Scientist: A methionine on a loop of our target, a flavodoxin domain-containing protein, sits among side chains from two helices of an 88-residue minibinder.

The target sequence is: MRRIVYAGSTFYTGDTLAETLLEYARALARHGIADTVFVPGRTTQGDYDRVELLLGPASQIVSEPVELMGAELEDADLVAHLQELTEQLAPRKPQTESAEEADETDARDYDERL

The starting binder is: SHLSEAELRRRLLKYFKAILRYLLKDLKDVPPKDRKAARKQLARADRMSAKELKEEFNLSRDFFAEKAKQSPKLQKLVDAFVAVAKMQ

Backbone model:
């Protein structure tokens, strides 16, 4: 689980969701564009909600690990969608490919570069 | 307010620690991930404000409720925390 702080508001989401969100936010900022995303999260009251985020070049997002009891928040469809949007913002070598292309972007390798 | 900030915090801290100790010492089927989280929260608890104690409890509320179904003693501790948290 990750604590996300944005625009003075705090919510909590899963590790993969947070990582994917920050990669997309970075891609948007590099291109000077904005987008709105809805992220599954928990409020500071413990309620489940979809959190609306306006991402853009001035966005400041803090993500920090938290140790919380219970199940991790996951959304594989949103993760896949945001990853696709991130890839479209960095079109270098789209191939016909393309199931094999997954090997070049092992998501766990990115965690080690920080 | 009816309770001082310090008295409210002291009572919330007492019950929050008791819940975490119960999970760590007396309840055997707590997954390793959740035991790790409970240990970390227990180690930080003395530095938490009343607001932070309430927030940490609420973030684990569903987990506590699920475990409390199996333990009347845990249910009593959870109920005591909630009762104090409503005192303002």
């Amino acid at each position: 689980m990750r604590r996300i702080v944005y625009a003075g508001s705090t919510f909590y989401t899963g590790d993969t969701l947070a990582e994917t969100l920050l990669e997309y936010a970075r891609a948007l900022a590099r291109h000077g564009i904005a987008d709105t995303v809805f992220v599954p999260g928990r409020t500071t009251q413990g309620d489940y909600d979809r959190v609306e985020l306006l991402l853009g070049p001035a966005s400041q997002i803090v993500s920090e690990p938290v140790e919380l009891m219970g199940a991790e928040l996951e959304d594989a469809d949103l993760v896949a969608h945001l990853q696709e949007l991130t890839e479209q913002l960095a079109p270098r070598k789209p191939q016909t490919e393309s199931a094999e292309e997954a090997d070049e972007t092992d998501a766990r390798d990115y965690d080690e570069r920080l | 307010s009816h309770l001082s900030e310090a008295e409210l915090r002291r009572r919330l801290l007492k019950y929050f620690k008791a819940i975490l100790r119960y999970l760590l010492k007396d309840l055997k089927d707590v997954p390793p991930k959740d035991r790790k989280a409970a240990r970390k929260q227990l180690a930080r608890a003395d530095r938490m404000s009343a607001k932070e104690l309430k927030e940490e409890f609420n973030l684990s509320r569903d987990f506590f409720a699920e475990k409390a179904k199996q333990s009347p003693k845990l249910q009593k501790l959870v109920d005591a925390f909630v009762a104090v948290a409503k005192m303002q």

How do they fit together?

Colleague: The structures are computed and every binding outcome is inferred from them, with nothing measured. That methionine is target M69, in the loop running from V66 to G70. The binder's second helix lies along this loop. Its third helix touches the loop too, and reaches target Y12 and the stretch from R42 to D47. We compare each mutant with the parent sequence, meaning the best design so far.

Scientist: Binder D34, in the second helix, touches target M69 and hydrogen bonds to the G70 backbone. Is the predicted effect of D34E on affinity positive, negative, or null?

Colleague: Null, so D34 stays. Glutamate keeps both contacts, and binder S60 gains a hydrogen bond to the target M69 backbone. The position seems to accommodate a longer acid without benefiting from it.

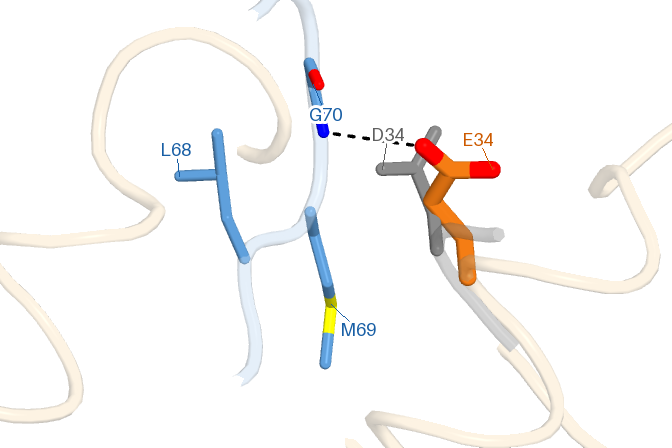
Binder D34E, with the old side chain in gray, the new one in orange, and target L68, M69 and G70 in blue. Dashes in these pictures mark polar contacts in a single prediction; the text goes by what most predictions agree on, which may be fewer bonds.

Scientist: Binder A37, on the same helix, rests against target E67 and L68. Would A37V bind less well than the parent sequence?

Colleague: No, it is predicted to bind about as well, and we keep alanine. Valine reaches target M69 in addition, so there appears to be room for it, but the added contact brings no clear advantage.

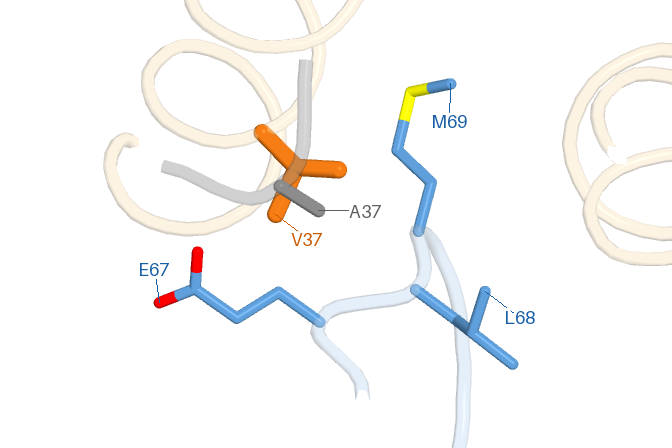
Binder A37V beside target E67, L68 and M69.

Scientist: In the third helix, binder S60 touches target M69. Would S60N help or hurt the interaction?

Colleague: It is predicted to help, and S60N enters the parent sequence. Asparagine keeps the contact and hydrogen bonds to the M69 backbone, while binder L23, in the first helix, now meets M69 too. The longer amide may reach the loop's backbone while allowing a better fit around the methionine.

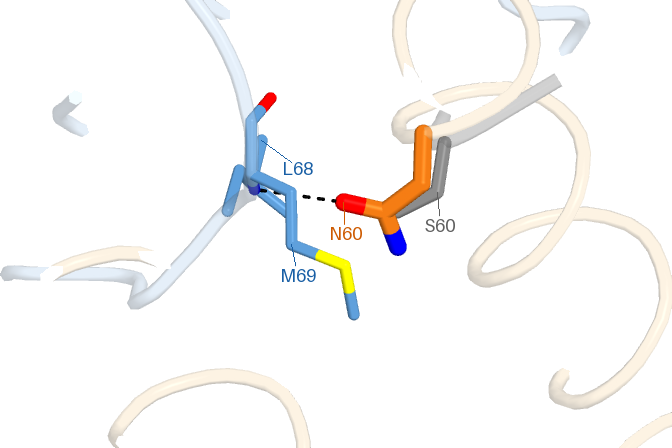
Binder S60N beside target L68 and M69.

Scientist: Back at binder D34, which touches target M69 and bonds to the G70 backbone, would D34Q make binding weaker or stronger?

Colleague: Weaker, the prediction says, so D34 remains. Glutamine still touches target M69, but its hydrogen bond moves to that residue's backbone. Binder K33 loses its bond to target G70, and binder L23 loses M69. Since glutamate is tolerated in the starting design, negative charge may matter more here than length.

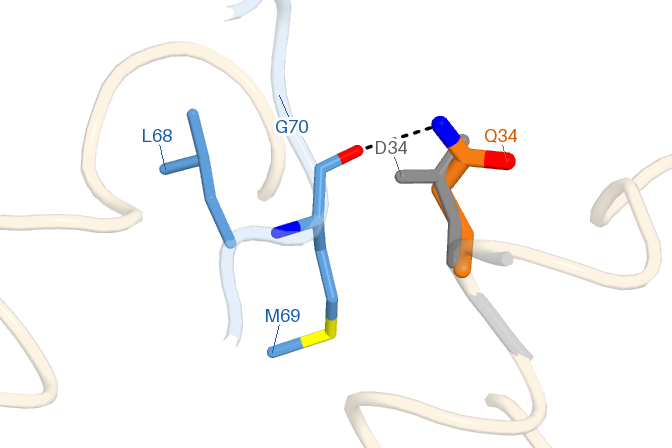
Binder D34Q beside target L68, M69 and G70.

Scientist: Binder P32, early in the second helix, has no lasting contact with the target. Is the P32A mutant a tighter or a looser binder?

Colleague: Neither; its predicted affinity roughly matches the parent sequence, which stands. Alanine makes no lasting contact either, and proline's rigidity seems dispensable here.

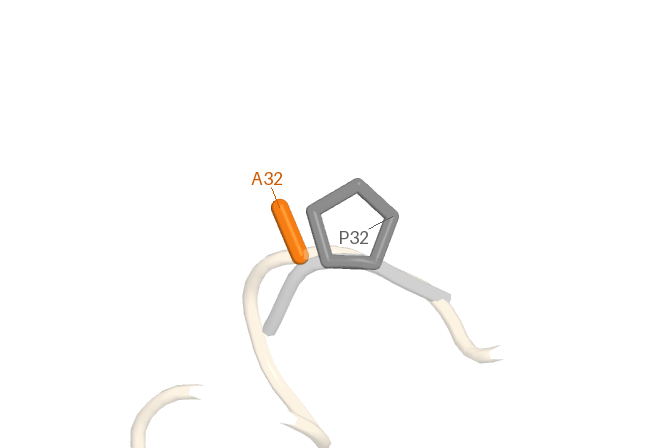
Binder P32A, with no target residue near enough to show.

Scientist: Binder L59, in the third helix, lies against target Y12 and L68, and its backbone hydrogen bonds to target R42. Is the effect of L59N positive, negative, or null?

Colleague: Strongly negative in the prediction, so leucine stays. Asparagine retains the same neighbours and the backbone bond, so the contacts alone don't explain the drop. Probably the aromatic ring and leucine of the target favor a nonpolar partner, whereas an amide gives up water there with little compensation.

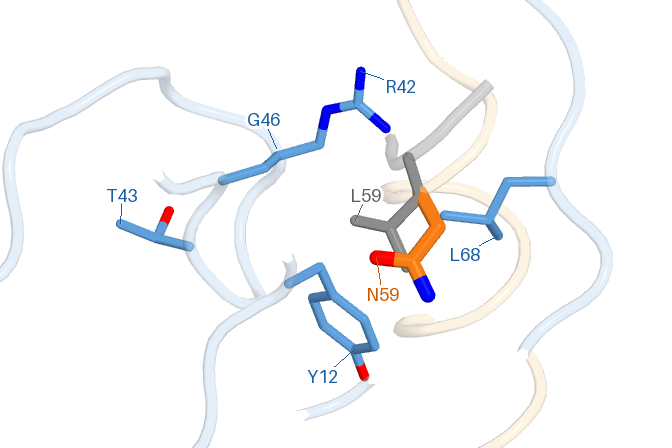
Binder L59N among target Y12, R42, T43, G46 and L68.

Scientist: Binder Q41, in the second helix, hydrogen bonds to the backbone of target E67. Would Q41M bind less well?

Colleague: No, we would expect about the same binding, and the parent sequence is unchanged. Methionine gives up the hydrogen bond and lies against target E67 and M69, apparently an even trade.

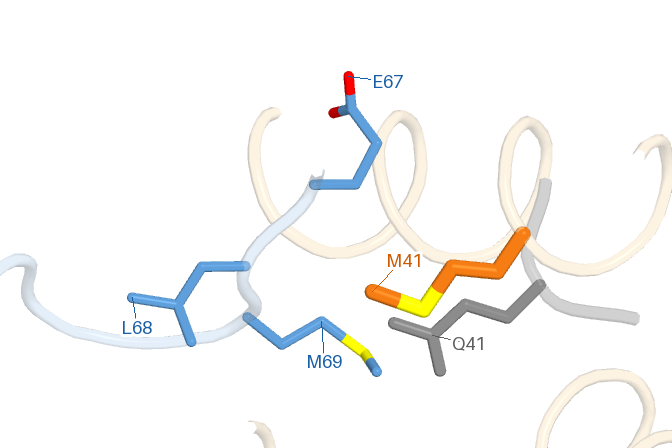
Binder Q41M beside target E67, L68 and M69.

Scientist: Binder F64, in the third helix, presses against target M69. Would F64K help or hurt?

Colleague: It hurts predicted binding and is not kept. Lysine finds no stable contact with the target. Its charged tip likely prefers water, depriving M69 of part of its nonpolar surroundings.

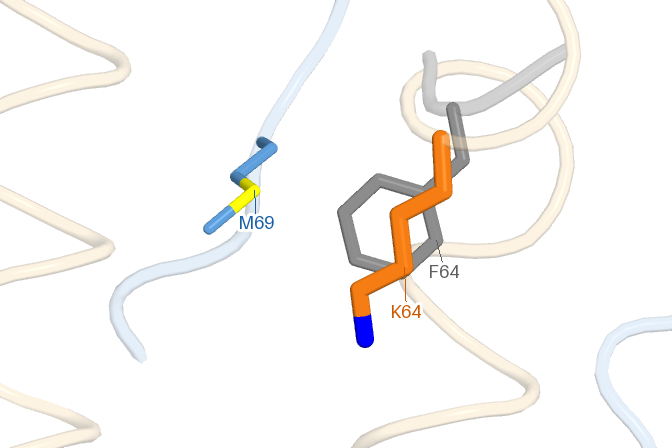
Binder F64K with target M69.

Scientist: Binder Q41 still has its bond to the target E67 backbone. Would Q41L bind more weakly or more strongly?

Colleague: More strongly, by the prediction, so Q41L joins S60N in the parent sequence. Leucine rests against target E67 without the hydrogen bond. Binder E56 gains a salt bridge to target R3, and binder L59 reaches target V66, while binder L23 and A37 lose target M69 and E67, respectively. Because methionine brings no gain, being nonpolar seems insufficient; leucine's branched shape may seat the helices better.

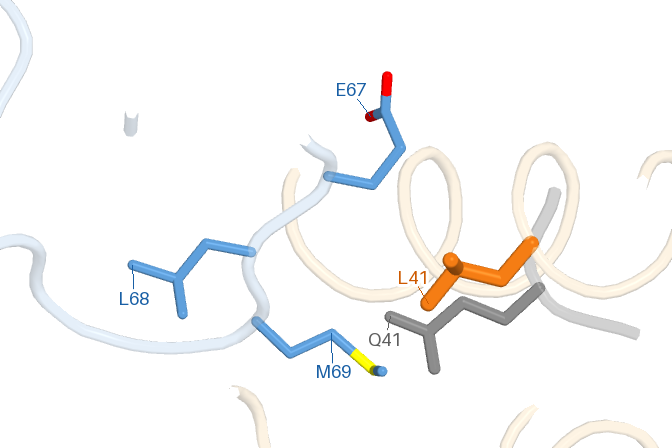
Binder Q41L beside target E67, L68 and M69.

Scientist: With binder F64 against target M69, is the F64I mutant tighter or looser than this parent sequence?

Colleague: Neither, as modelled, so the parent sequence holds. Isoleucine maintains the contact and binder L23 returns to target M69, but binder K33 loses its hydrogen bond to the target L68 backbone. Taken with lysine, this suggests that position 64 needs a hydrophobic side chain, though not necessarily a ring.

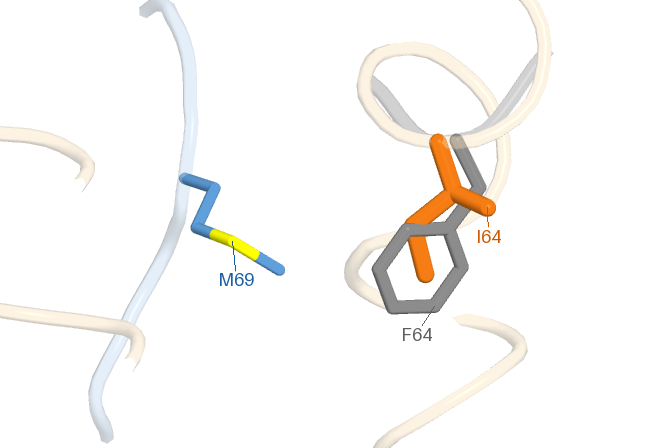
Binder F64I with target M69.

Scientist: Binder M48 sits in a loop without a steady target contact, and binder F64 touches target M69. Is the effect of M48K/F64I positive, negative, or null?

Colleague: Positive for predicted affinity, and both mutations are carried forward. Binder K48 has no steady contact, while I64 touches target M69. Elsewhere, binder R44 forms a salt bridge with target E67, and binder L23 and N60 gain target M69 and L68, respectively. Binder K33 loses its bond to target L68, and binder E56 its bridge to target R3. F64I alone changes little, so M48K seems to contribute, either by itself or together with isoleucine, and presumably indirectly.

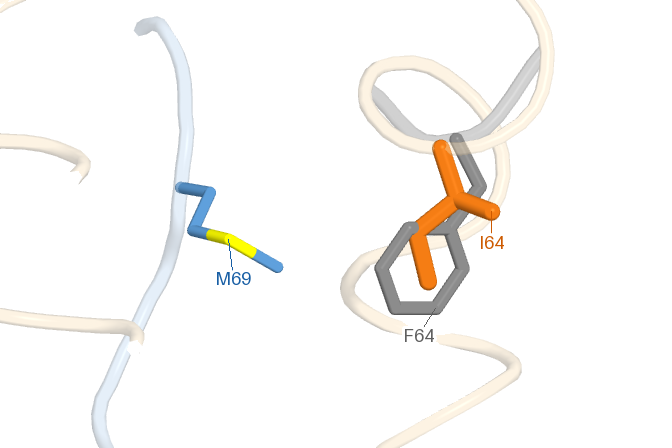
Binder F64I, from the M48K/F64I mutant, with target M69.

Scientist: Binder E56, in the third helix, now lacks a regular partner on the target. Would E56D bind less well?

Colleague: No, predicted binding is about equal, and E56 stays. Aspartate has no partner either, so shortening this acid probably leaves the interface undisturbed.

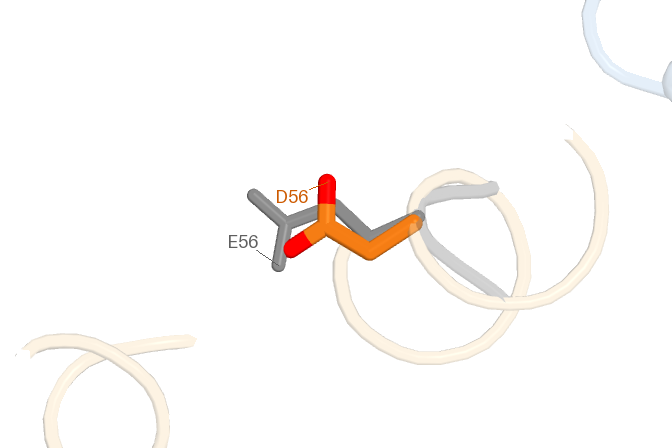
Binder E56D, with no target residue near enough to show.

Scientist: Binder A38, in the second helix, just grazes target M69. Binder E55, in the third, hydrogen bonds to target Y12 and touches T44. Would A38I/E55R help or hurt?

Colleague: It is predicted to hurt a great deal, and neither mutation is kept. Isoleucine presses on target M69, while arginine retains T44 but loses the Y12 bond. Binder A37 regains target E67, but binder D34 loses its contact with M69, binder L41 its contact with E67, and binder N58 its bond to the T44 backbone. Isoleucine may crowd the loop, and arginine cannot accept a hydrogen bond as glutamate does. Either or both could be responsible.

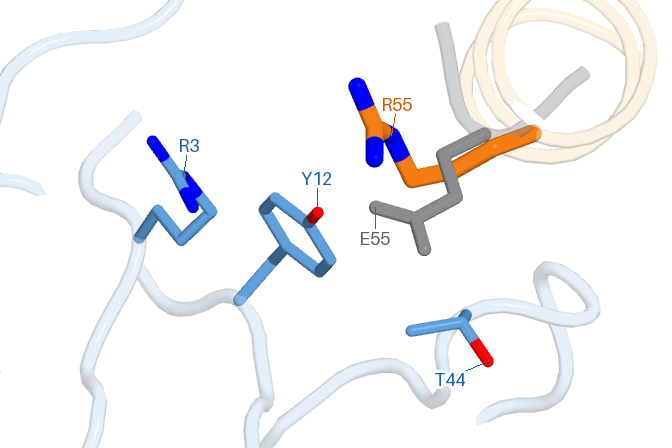
Binder E55R, from the A38I/E55R mutant, with target R3, Y12 and T44.

Scientist: Given that light touch of binder A38 on target M69, would A38D make binding weaker or stronger?

Colleague: Much weaker is the expectation, so alanine stays. This mutant cannot be placed reliably on the target, which leaves no contacts to interpret. A larger, charged group beside the methionine is plausibly costly. A need for a small residue would fit both mutants at this position, though it is unproven.

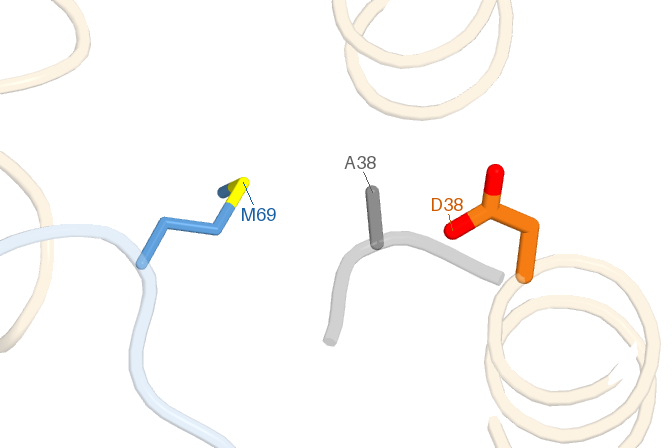
Binder A38D overlaid on the parent sequence's pose, with target M69.

Scientist: Binder K69, in the third helix, makes no sustained contact with the target. Is K69G tighter or looser?

Colleague: Neither; computed affinity is similar, and lysine remains. Glycine makes no sustained contact either. It often destabilizes helices, but no such cost shows in this binding prediction.

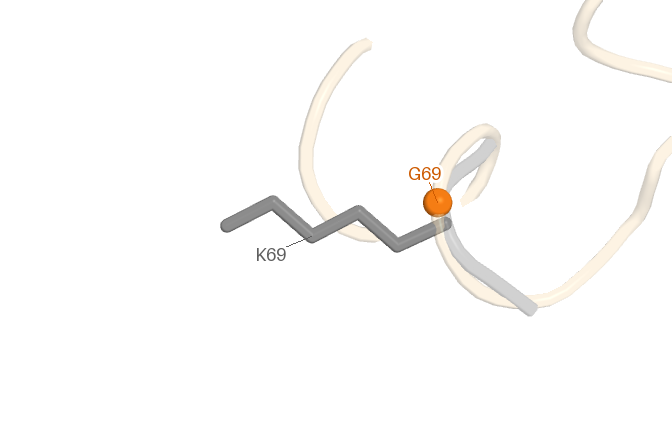
Binder K69G, with no target residue near enough to show.

Scientist: Binder L41 rests against target E67, and binder R44, a helical turn away, forms a salt bridge with it. Is the effect of L41N/R44K positive, negative, or null?

Colleague: Negative, as predicted affinity goes, so both residues stay as they are. Asparagine hydrogen bonds to the E67 backbone, while lysine only brushes E67. Binder L59 also loses a contact with target M1, and binder N60 one with target L68. Losing the leucine packing, the salt bridge, or both could explain it; this pair doesn't separate them.

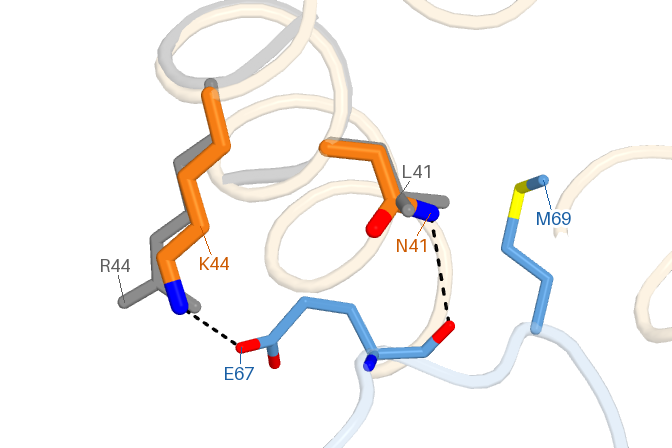
Binder L41N/R44K beside target E67 and M69.

Scientist: Binder N58, in the third helix, hydrogen bonds to the target T44 backbone and touches Q45. Would N58R bind less well?

Colleague: Yes, less well in the prediction, and N58 is retained. Arginine still touches target Q45 but lacks the backbone bond. Binder L59 loses target M1 and V66, and binder R61 loses its packing against target G46. The short amide probably holds this part of the helix close in a way that long, flexible arginine cannot.

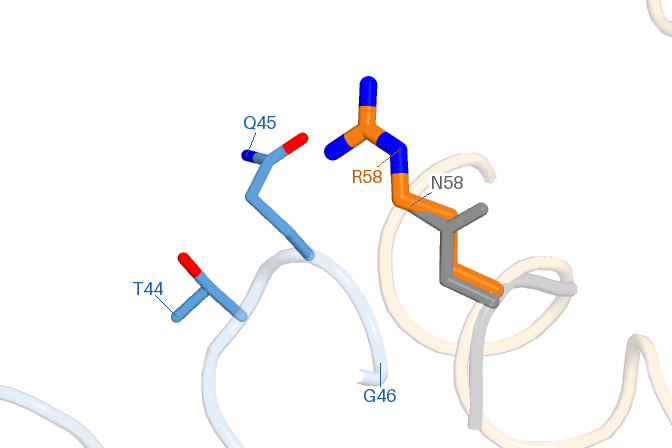
Binder N58R beside target T44, Q45 and G46.

Scientist: Binder D26, in the first helix, has no consistent target contact. Would D26H help or hurt?

Colleague: Neither, really, in the modelled complex, so D26 stays. Histidine also remains off the interface, which likely explains why removing the negative charge matters little.

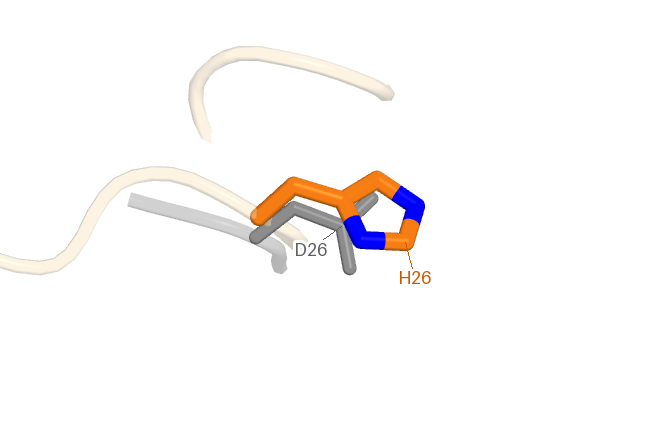
Binder D26H, with no target residue near enough to show.

Scientist: Binder K33, in the second helix, hydrogen bonds to the target G70 backbone. Would K33R bind more weakly or more strongly?

Colleague: Probably neither; the predictions are roughly equal, and lysine stays. Arginine only skims target G70, suggesting that this particular hydrogen bond contributes little.

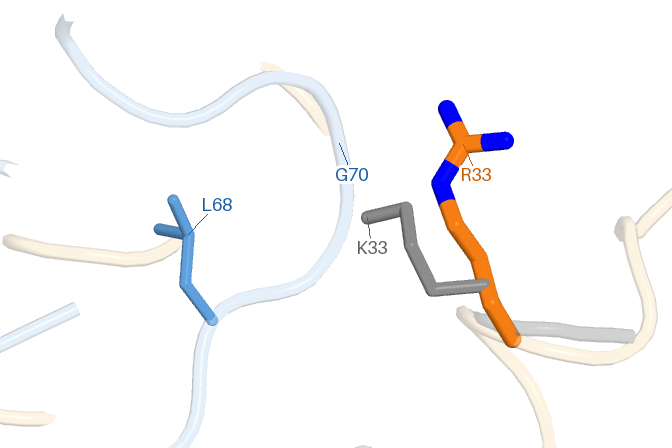
Binder K33R beside target L68 and G70.

Scientist: Which design comes out best overall?

Colleague: The one carrying Q41L/M48K/S60N/F64I. It is predicted to bind far better than the starting design, and its interface is modelled with confidence.

Its sequence is: SHLSEAELRRRLLKYFKAILRYLLKDLKDVPPKDRKAARKLLARADRKSAKELKEEFNLNRDFIAEKAKQSPKLQKLVDAFVAVAKMQ

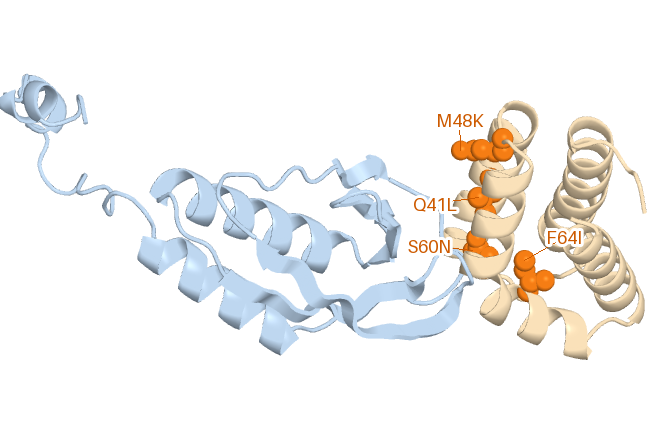
The whole final complex, with the target in pale blue, the binder in pale orange, and the Q41L/M48K/S60N/F64I side chains as orange spheres.

Scientist: What does this target want from a binder?

Colleague: The predictions favor nonpolar packing in two places. One is leucine at binder position 59, against target Y12 and L68 and within reach of M1 and V66. The other is a hydrophobic surround for target M69, supplied by binder L23, F63 and either isoleucine or phenylalanine at 64.

Around these, they favor polar side chains that meet the backbone of the target's loops: asparagine at binder 60 for M69, asparagine at 58 for T44, and an acid at 34 for G70. Target E67 is best served by leucine at binder 41, with arginine at 44 alongside, although the arginine's separate value is unknown. The same uncertainty applies to binder E55 and its bond to target Y12. Lysine at binder 48 is favored in the company of I64, despite having no steady contact.

They argue against asparagine at binder 59, charged residues beside the methionine as in A38D and F64K, glutamine at 34, and arginine at 58. An extra contact is no guarantee of better predicted binding, and unchanged contacts are no guarantee of equal binding: the side chain's chemistry has to suit the surface it meets.